# Minibinder variants against a Paenibacillus protein

The target is the sigma factor regulator C-terminal domain-containing protein from Paenibacillus.

Target sequence, possibly a single domain: MSGSTKQSISIPDAHMQKNSYEYSRSYNGLNGQREMLFYIPGVDYNDKILNDLPLLQEMDPAKLVEMAISFDKSYSLSEVKQLTPSGLTQTWYWVDTYDNKKIYEPYIDGNGNKSYAIPHSESWAHGFGISPTEPAIEATEQPFLDALERGVQLKGNYHYDFKRIYNYLKKDKSKPDASDVRILGVVVTGTAEEFQVLSGKPYVRGITLGAVVDKY

Starting binder: MSIEDLAKNDKLKYDMNDPEDEEKAREKLQDVADAMEEAGVDEDTIIEIHDVLEHGFSRNDPYLFLEVLKYFEDNYPELAERFREILLR

A model of the two together, with the target as the first chain:
């Protein structure tokens, strides 16, 4: 039996239990194993953007793997769906929620050392993906926007995160719509062999290995 | 309080990929947000400061905490005292 793909990270639904939210982050919290990293396009990471594709050449080509692709720029959801070669399954879409770009600029600290941005772990990436219970249903932007609108009404640890993201997406409008949702990356599953088609693709700025499961 | 004091303080250093550490950091973030609400800070400012502090924890970046402290010292002196208490507990 093939192993499961790690669940997508998403903005909590108003009805989501704490366990569901912690599940979206459990990969890096369970045992300190490899964590997918997300690189915002245009941000300077001091040339330290991971490319994990070579790691796949050292494994059984039939192994099932999960990888996070960070794009060279933002794309619409429809554009992202056209980018992935056949054979690979897009499971989760990383949404641009980064309104304050100054936080990611390099700076000089009090000792004269230059400090650069670090990539986001799975816990700090917001987005949406396919339903684990209805994987044949194509992902769209609207459930993400609906969850965001509900989150703005709720008090809790993430209340101000919901408000910030909502304000960023809606701009001057009364509320955001699907055209405001820009995608910075995608989580993809497939065999190690299937991923080799991504080598050299210009839209792949970074690609990091997540779950690795023996196919049997 | 100096940048060196902030940079050396283990109570500000969390592994935000560890759920237990993130929970502790989030408690501090919420307490600062509550203090800002009580002081009457406008919501857009609370949102911005909350985001900066989140990055202070996720990057382990003491300069982000210092920027917020200086803002409070200049604009909300009573919050500056409360902020130090929350961060360093």

All structures and effects on binding below are a model's predictions, presumably reasonable but not measured.

## 1. R26→Y

Replacing the binder's R26 with tyrosine leaves the modelled interaction about the same. From helix 2, arginine rests against target Y158 and forms a salt bridge with target D161. Tyrosine gives up the bridge but lies against target N157 and Y158 in a shifted pose, which may compensate. The starting design is kept.

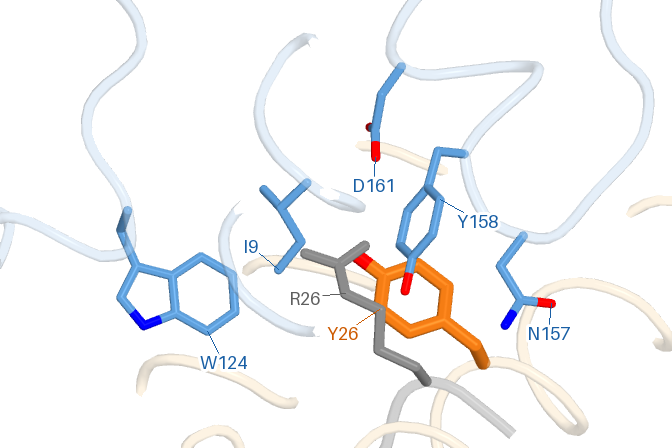
R26→Y, with the old side chain in gray, the new one in orange, and target residues including N157, Y158 and D161 in blue. Dashes in these pictures mark polar contacts in a single prediction; the text goes by what most predictions agree on, which may be fewer bonds.

## 2. D61→N

The calculation is essentially indifferent to D61→N in a binder loop. Aspartate both touches and hydrogen-bonds to target Y107, while asparagine only touches it, suggesting that this bond contributes little. D61 stays.

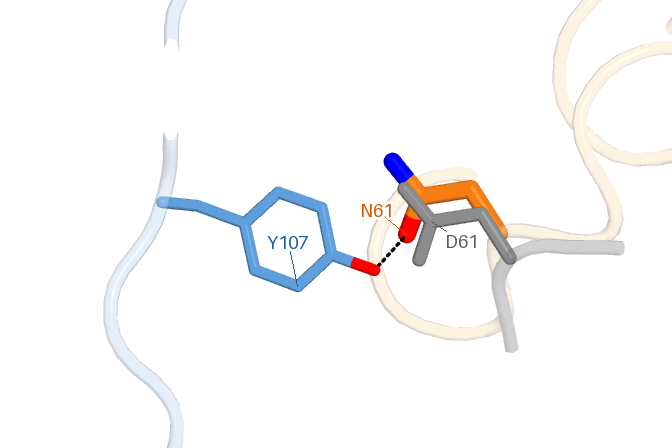
D61→N beside target Y107.

## 3. P19→F

With P19→F, the variant scores about level with the start. Neither side chain at this helix 2 position makes lasting contact with the target, so the aromatic ring apparently has nothing to settle against. The replacement is not kept.

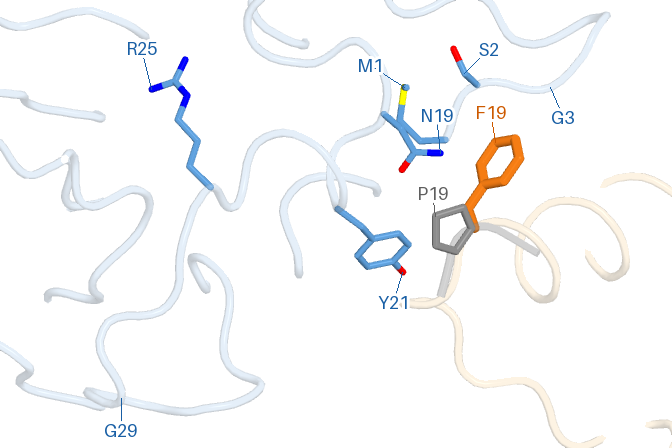
P19→F with target residues including N19, Y21 and R25.

## 4. P19→L and I47→R

Together, P19→L and I47→R give a poorer predicted binder and are dropped. In binder helix 3, I47 nestles against target Y160, K163 and R164. Arginine leaves that patch for a salt bridge and a backbone hydrogen bond with target D99. The pose shifts, and binder L19 now touches target E35. Lost nonpolar packing is a plausible cost, though neither replacement is tested alone.

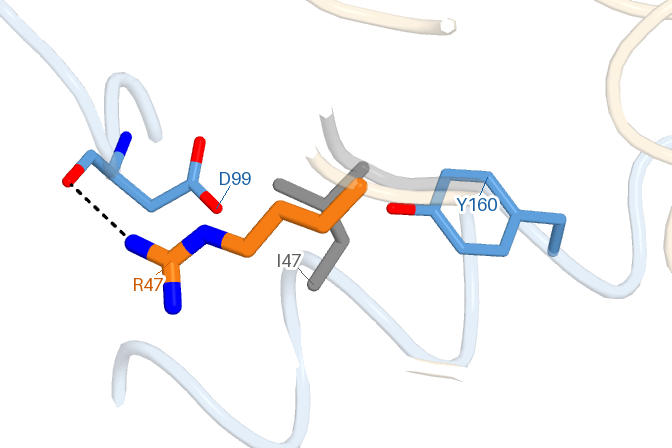
I47→R near target D99 and Y160, with the old binder laid onto the new pose.

## 5. E22→M and I47→R

Pairing E22→M with I47→R makes no clear difference to the score. Binder R47 again trades the isoleucine's packing for a salt bridge to target D99. In helix 2, E22 only grazes target Y158, whereas methionine settles against target S121 and W124 as the pose moves. This new packing may offset a loss at position 47. Neither replacement is carried forward.

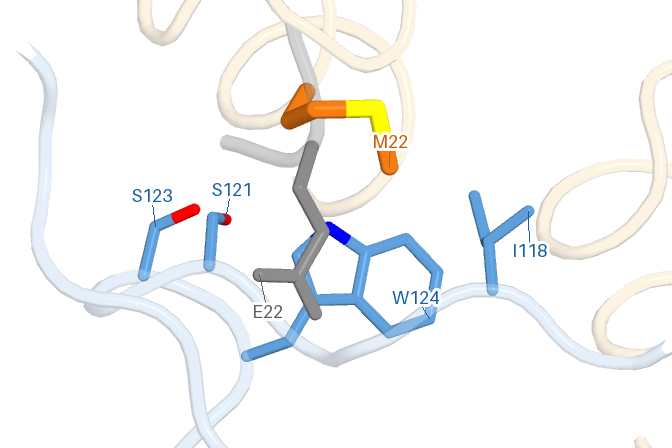
E22→M near target I118, S121, S123 and W124, with the old binder laid onto the new pose.

## 6. E22→D

E22→D is neither favored nor disfavored. The shorter side chain keeps the negative charge and the glancing contact with target Y158, and also brushes target K18. The start remains the best design so far.

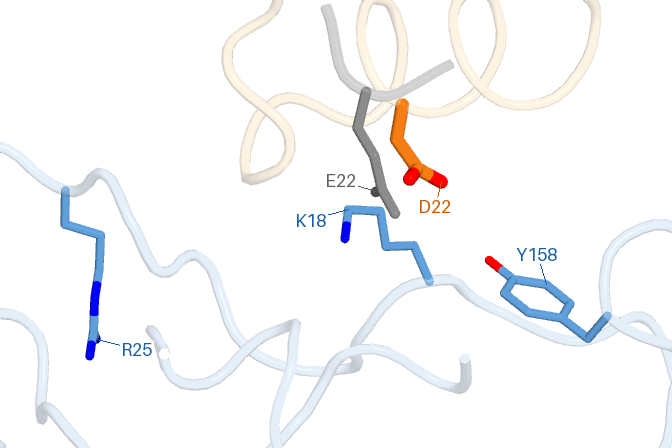
E22→D with target K18, R25 and Y158.

## 7. E48→Y and E54→K

The variant carrying E48→Y and E54→K in helix 3 is expected to be a stronger binder, and becomes the best design so far. Binder E54 holds a negative charge near target D161. Lysine turns that repulsion into a salt bridge and still lies against target W124, although it is close to the positive target R164. Binder Y48 just reaches target N100, where glutamate had no stable partner. The charge reversal is the more obvious explanation, but the two contributions cannot be separated.

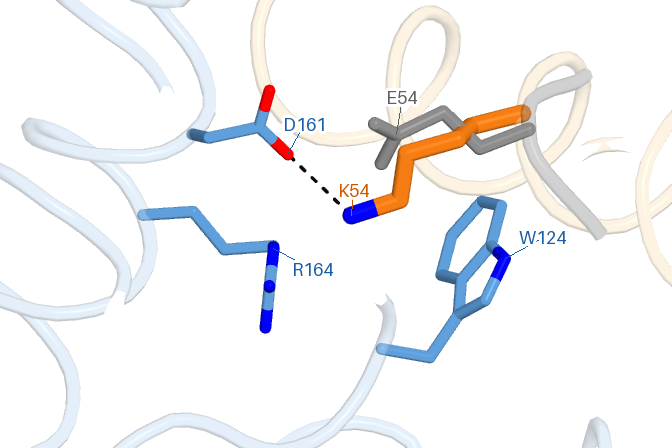
E54→K with target W124, D161 and R164.

## 8. E22→R

The modelled interaction gets weaker with E22→R. In the best design so far, binder E22 hydrogen-bonds to target Y158. Arginine instead bonds to target S24 and touches target S123, while binder N17 loses its hydrogen bonds to target S121 and S123. The new contacts apparently do not repay the losses, and E22 stays.

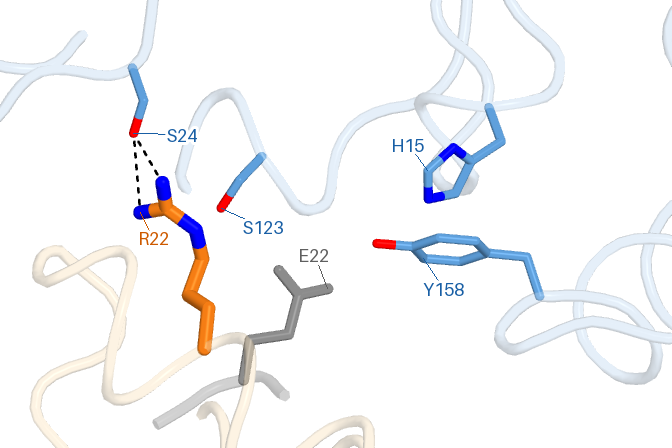
E22→R with target H15, S24, S123 and Y158.

## 9. H50→F

H50→F, in binder helix 3, is inferior by the score and is set aside. Histidine sits against target Y160, and phenylalanine reaches target Y158 as well. However, binder R26 loses its bridge to target D161 and its hydrogen bond to the backbone of target N157. The larger, nonpolar ring may gain packing at the expense of neighboring polar contacts.

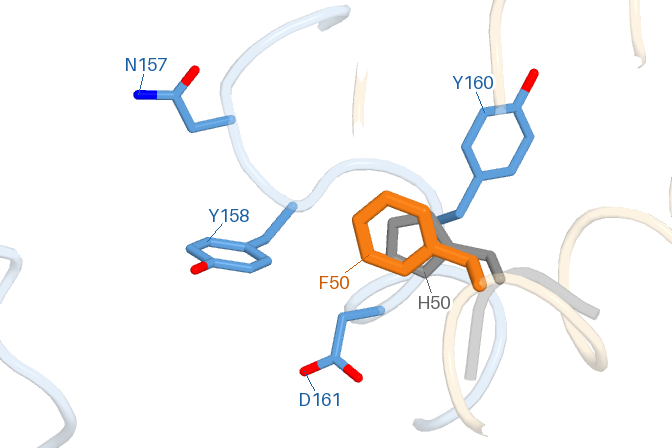
H50→F with target N157, Y158, Y160 and D161.

## 10. R26→E and Y63→F

Combining R26→E with Y63→F is disfavored by the calculation. Glutamate gives up arginine's bonds to target N157 and D161 and scarcely reaches target Y158. In binder helix 4, Y63 contacts target Y107, D109 and G110 and hydrogen-bonds to the G110 backbone. Phenylalanine, lacking the hydroxyl, keeps only the D109 contact. Either replacement could be responsible, and neither is kept.

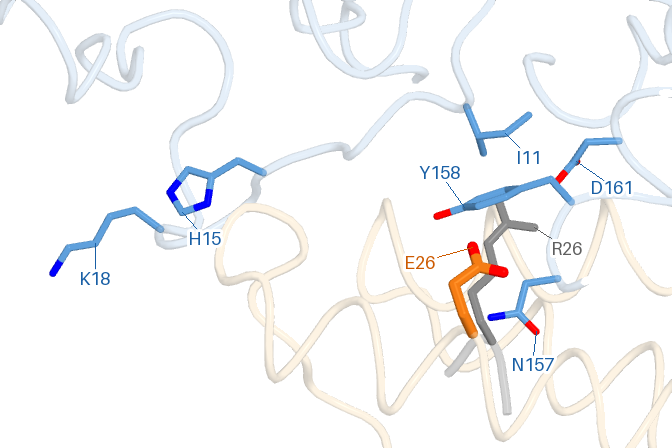
R26→E with target residues including N157, Y158 and D161.

## 11. N9→K

N9→K yields a better predicted binder, which becomes the best design so far. Neither residue at this helix 1 position has a steady partner on the target. The pose shifts and some contacts disappear, including the hydrogen bond from binder D61 to target Y107. The contacts do not explain the gain.

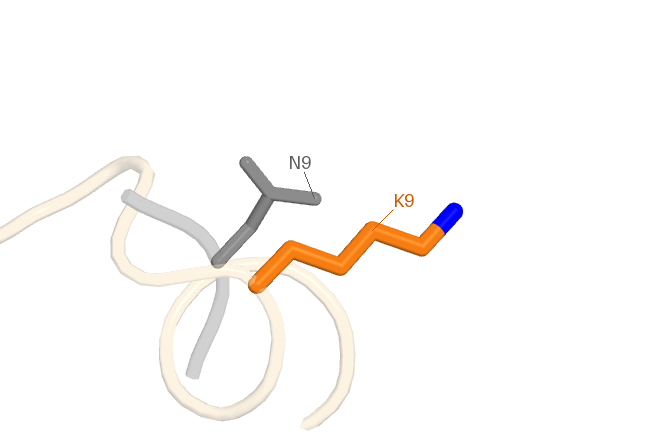
N9→K, with no target residue close enough to be drawn.

## 12. N17→S and D51→E

With N17→S and D51→E, the modelled interaction gets much weaker. The binder's loop residue N17 hydrogen-bonds to target S121 and S123, and the shorter serine holds neither. In helix 3, E51 keeps the aspartate's bridge to target R164 and its proximity to the acidic target D99 and D161. The lost loop bonds look the likelier cause, but the longer acid could also contribute to the accompanying shift in pose. Both replacements are discarded.

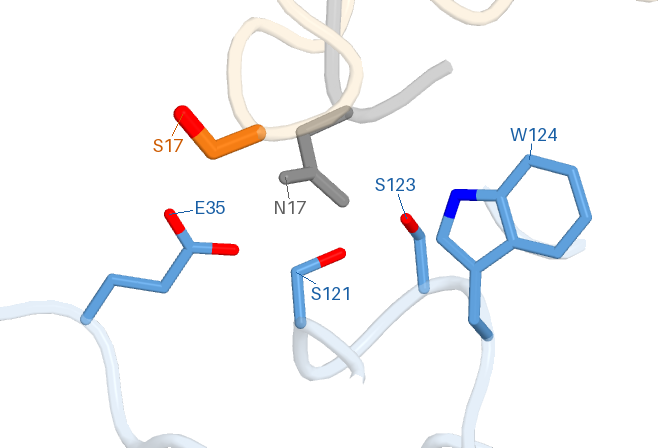
N17→S with target E35, S121, S123 and W124.

## 13. I47→Y and R59→F

The helix 3 replacements I47→Y and R59→F make a far poorer predicted binder and are not kept. Tyrosine retains the isoleucine's contacts with target Y160, K163 and R164. Binder R59 hydrogen-bonds to the backbone of target I103 and lies along target Y107. Phenylalanine cannot supply that bond and meets target I118 instead, in a shifted pose. The lost anchor, extra bulk at position 47, or both may be to blame.

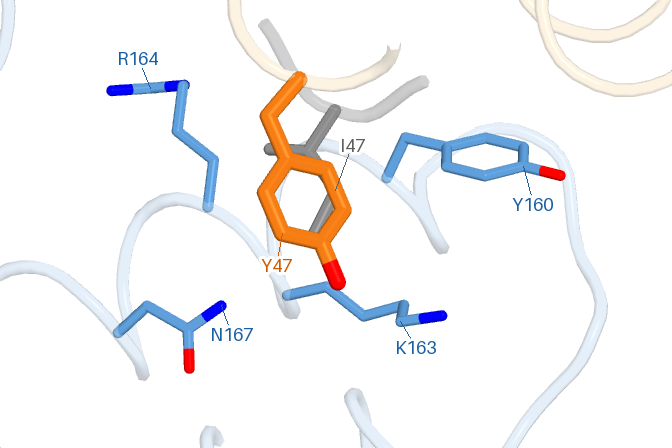
I47→Y with target Y160, K163, R164 and N167.

## 14. Y48→F and R59→I

Y48→F with R59→I is strongly disfavored. Binder F48 rests against target N100, which tyrosine only skims. Binder I59 trades the arginine's contacts with target I103 and Y107 for target I118, and the pose moves. Both variants that remove R59 fare badly, which points to this arginine without isolating it. Y48 and R59 stay.

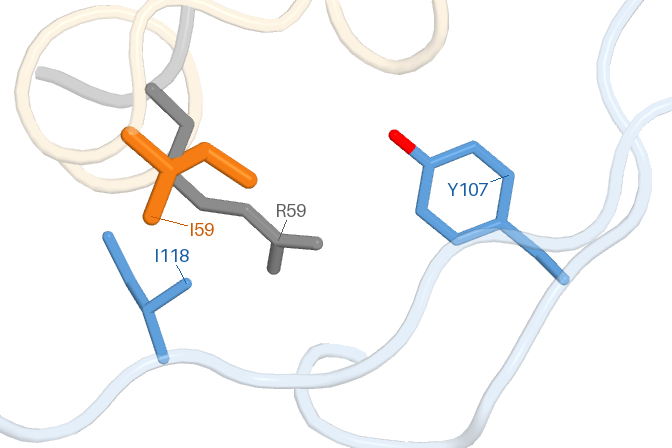
R59→I near target Y107 and I118, with the old binder laid onto the new pose.

## 15. R26→E

On its own, R26→E is expected to give a much weaker binder, so it is dropped. The bridge to target D161 and the bond to the target N157 backbone vanish, contact with target Y158 fades, and the pose shifts. Tyrosine also lacked the bridge yet was tolerated in the starting design, so glutamate probably suffers from also losing the packing and bringing negative charge toward D161.

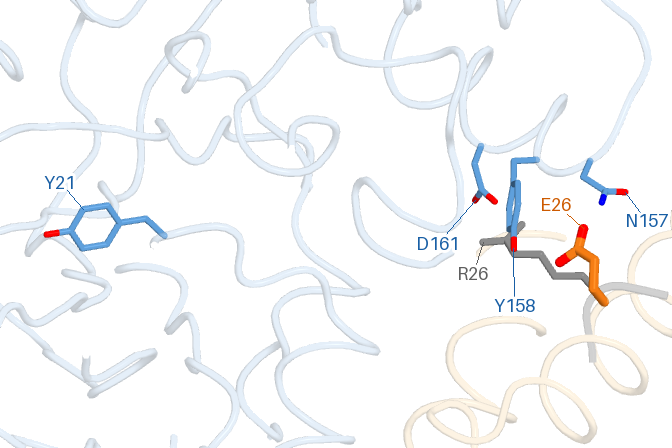
R26→E with target Y21, N157, Y158 and D161.

## What the predictions favor

The best design overall is variant 11, which carries N9→K, E48→Y and E54→K. It is far superior to the start by the score, and its interface is predicted with confidence.

Final binder: MSIEDLAKKDKLKYDMNDPEDEEKAREKLQDVADAMEEAGVDEDTIIYIHDVLKHGFSRNDPYLFLEVLKYFEDNYPELAERFREILLR

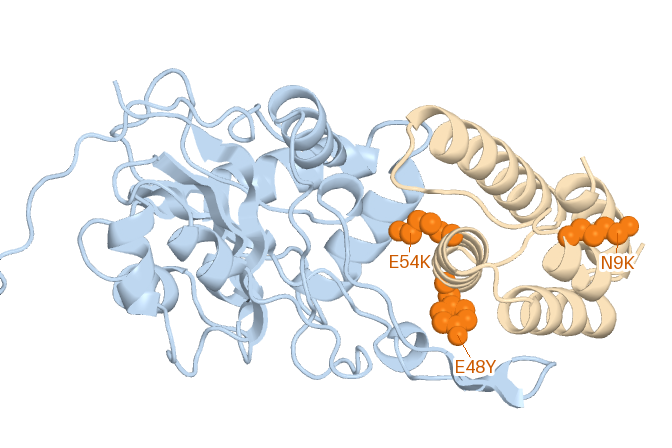
The final complex, with the target in pale blue, the binder in pale orange, and side chains that differ from the start as orange spheres.

The predictions favor positive side chains facing target D161, supplied by binder R26 and K54, though K54 was introduced only together with Y48. Nearby, binder A33, I46, I47 and H50 surround target Y160. Histidine is preferred to phenylalanine at position 50, and no variant replacing the nonpolar I47 comes out ahead.

Hydrogen-bonding side chains also appear to matter at binder N17, facing target S121 and S123, and at binder R59, facing the target I103 backbone, although that evidence comes from paired replacements. Lysine is favored at binder position 9 for reasons the contacts leave open, while P19→F, E22→D and D61→N make little difference.

The calculations argue against an acid at binder position 26, arginine at 22 and, less directly, a shorter side chain at 17 or a nonpolar one at 59. They favor keeping the polar contacts around the existing packing intact.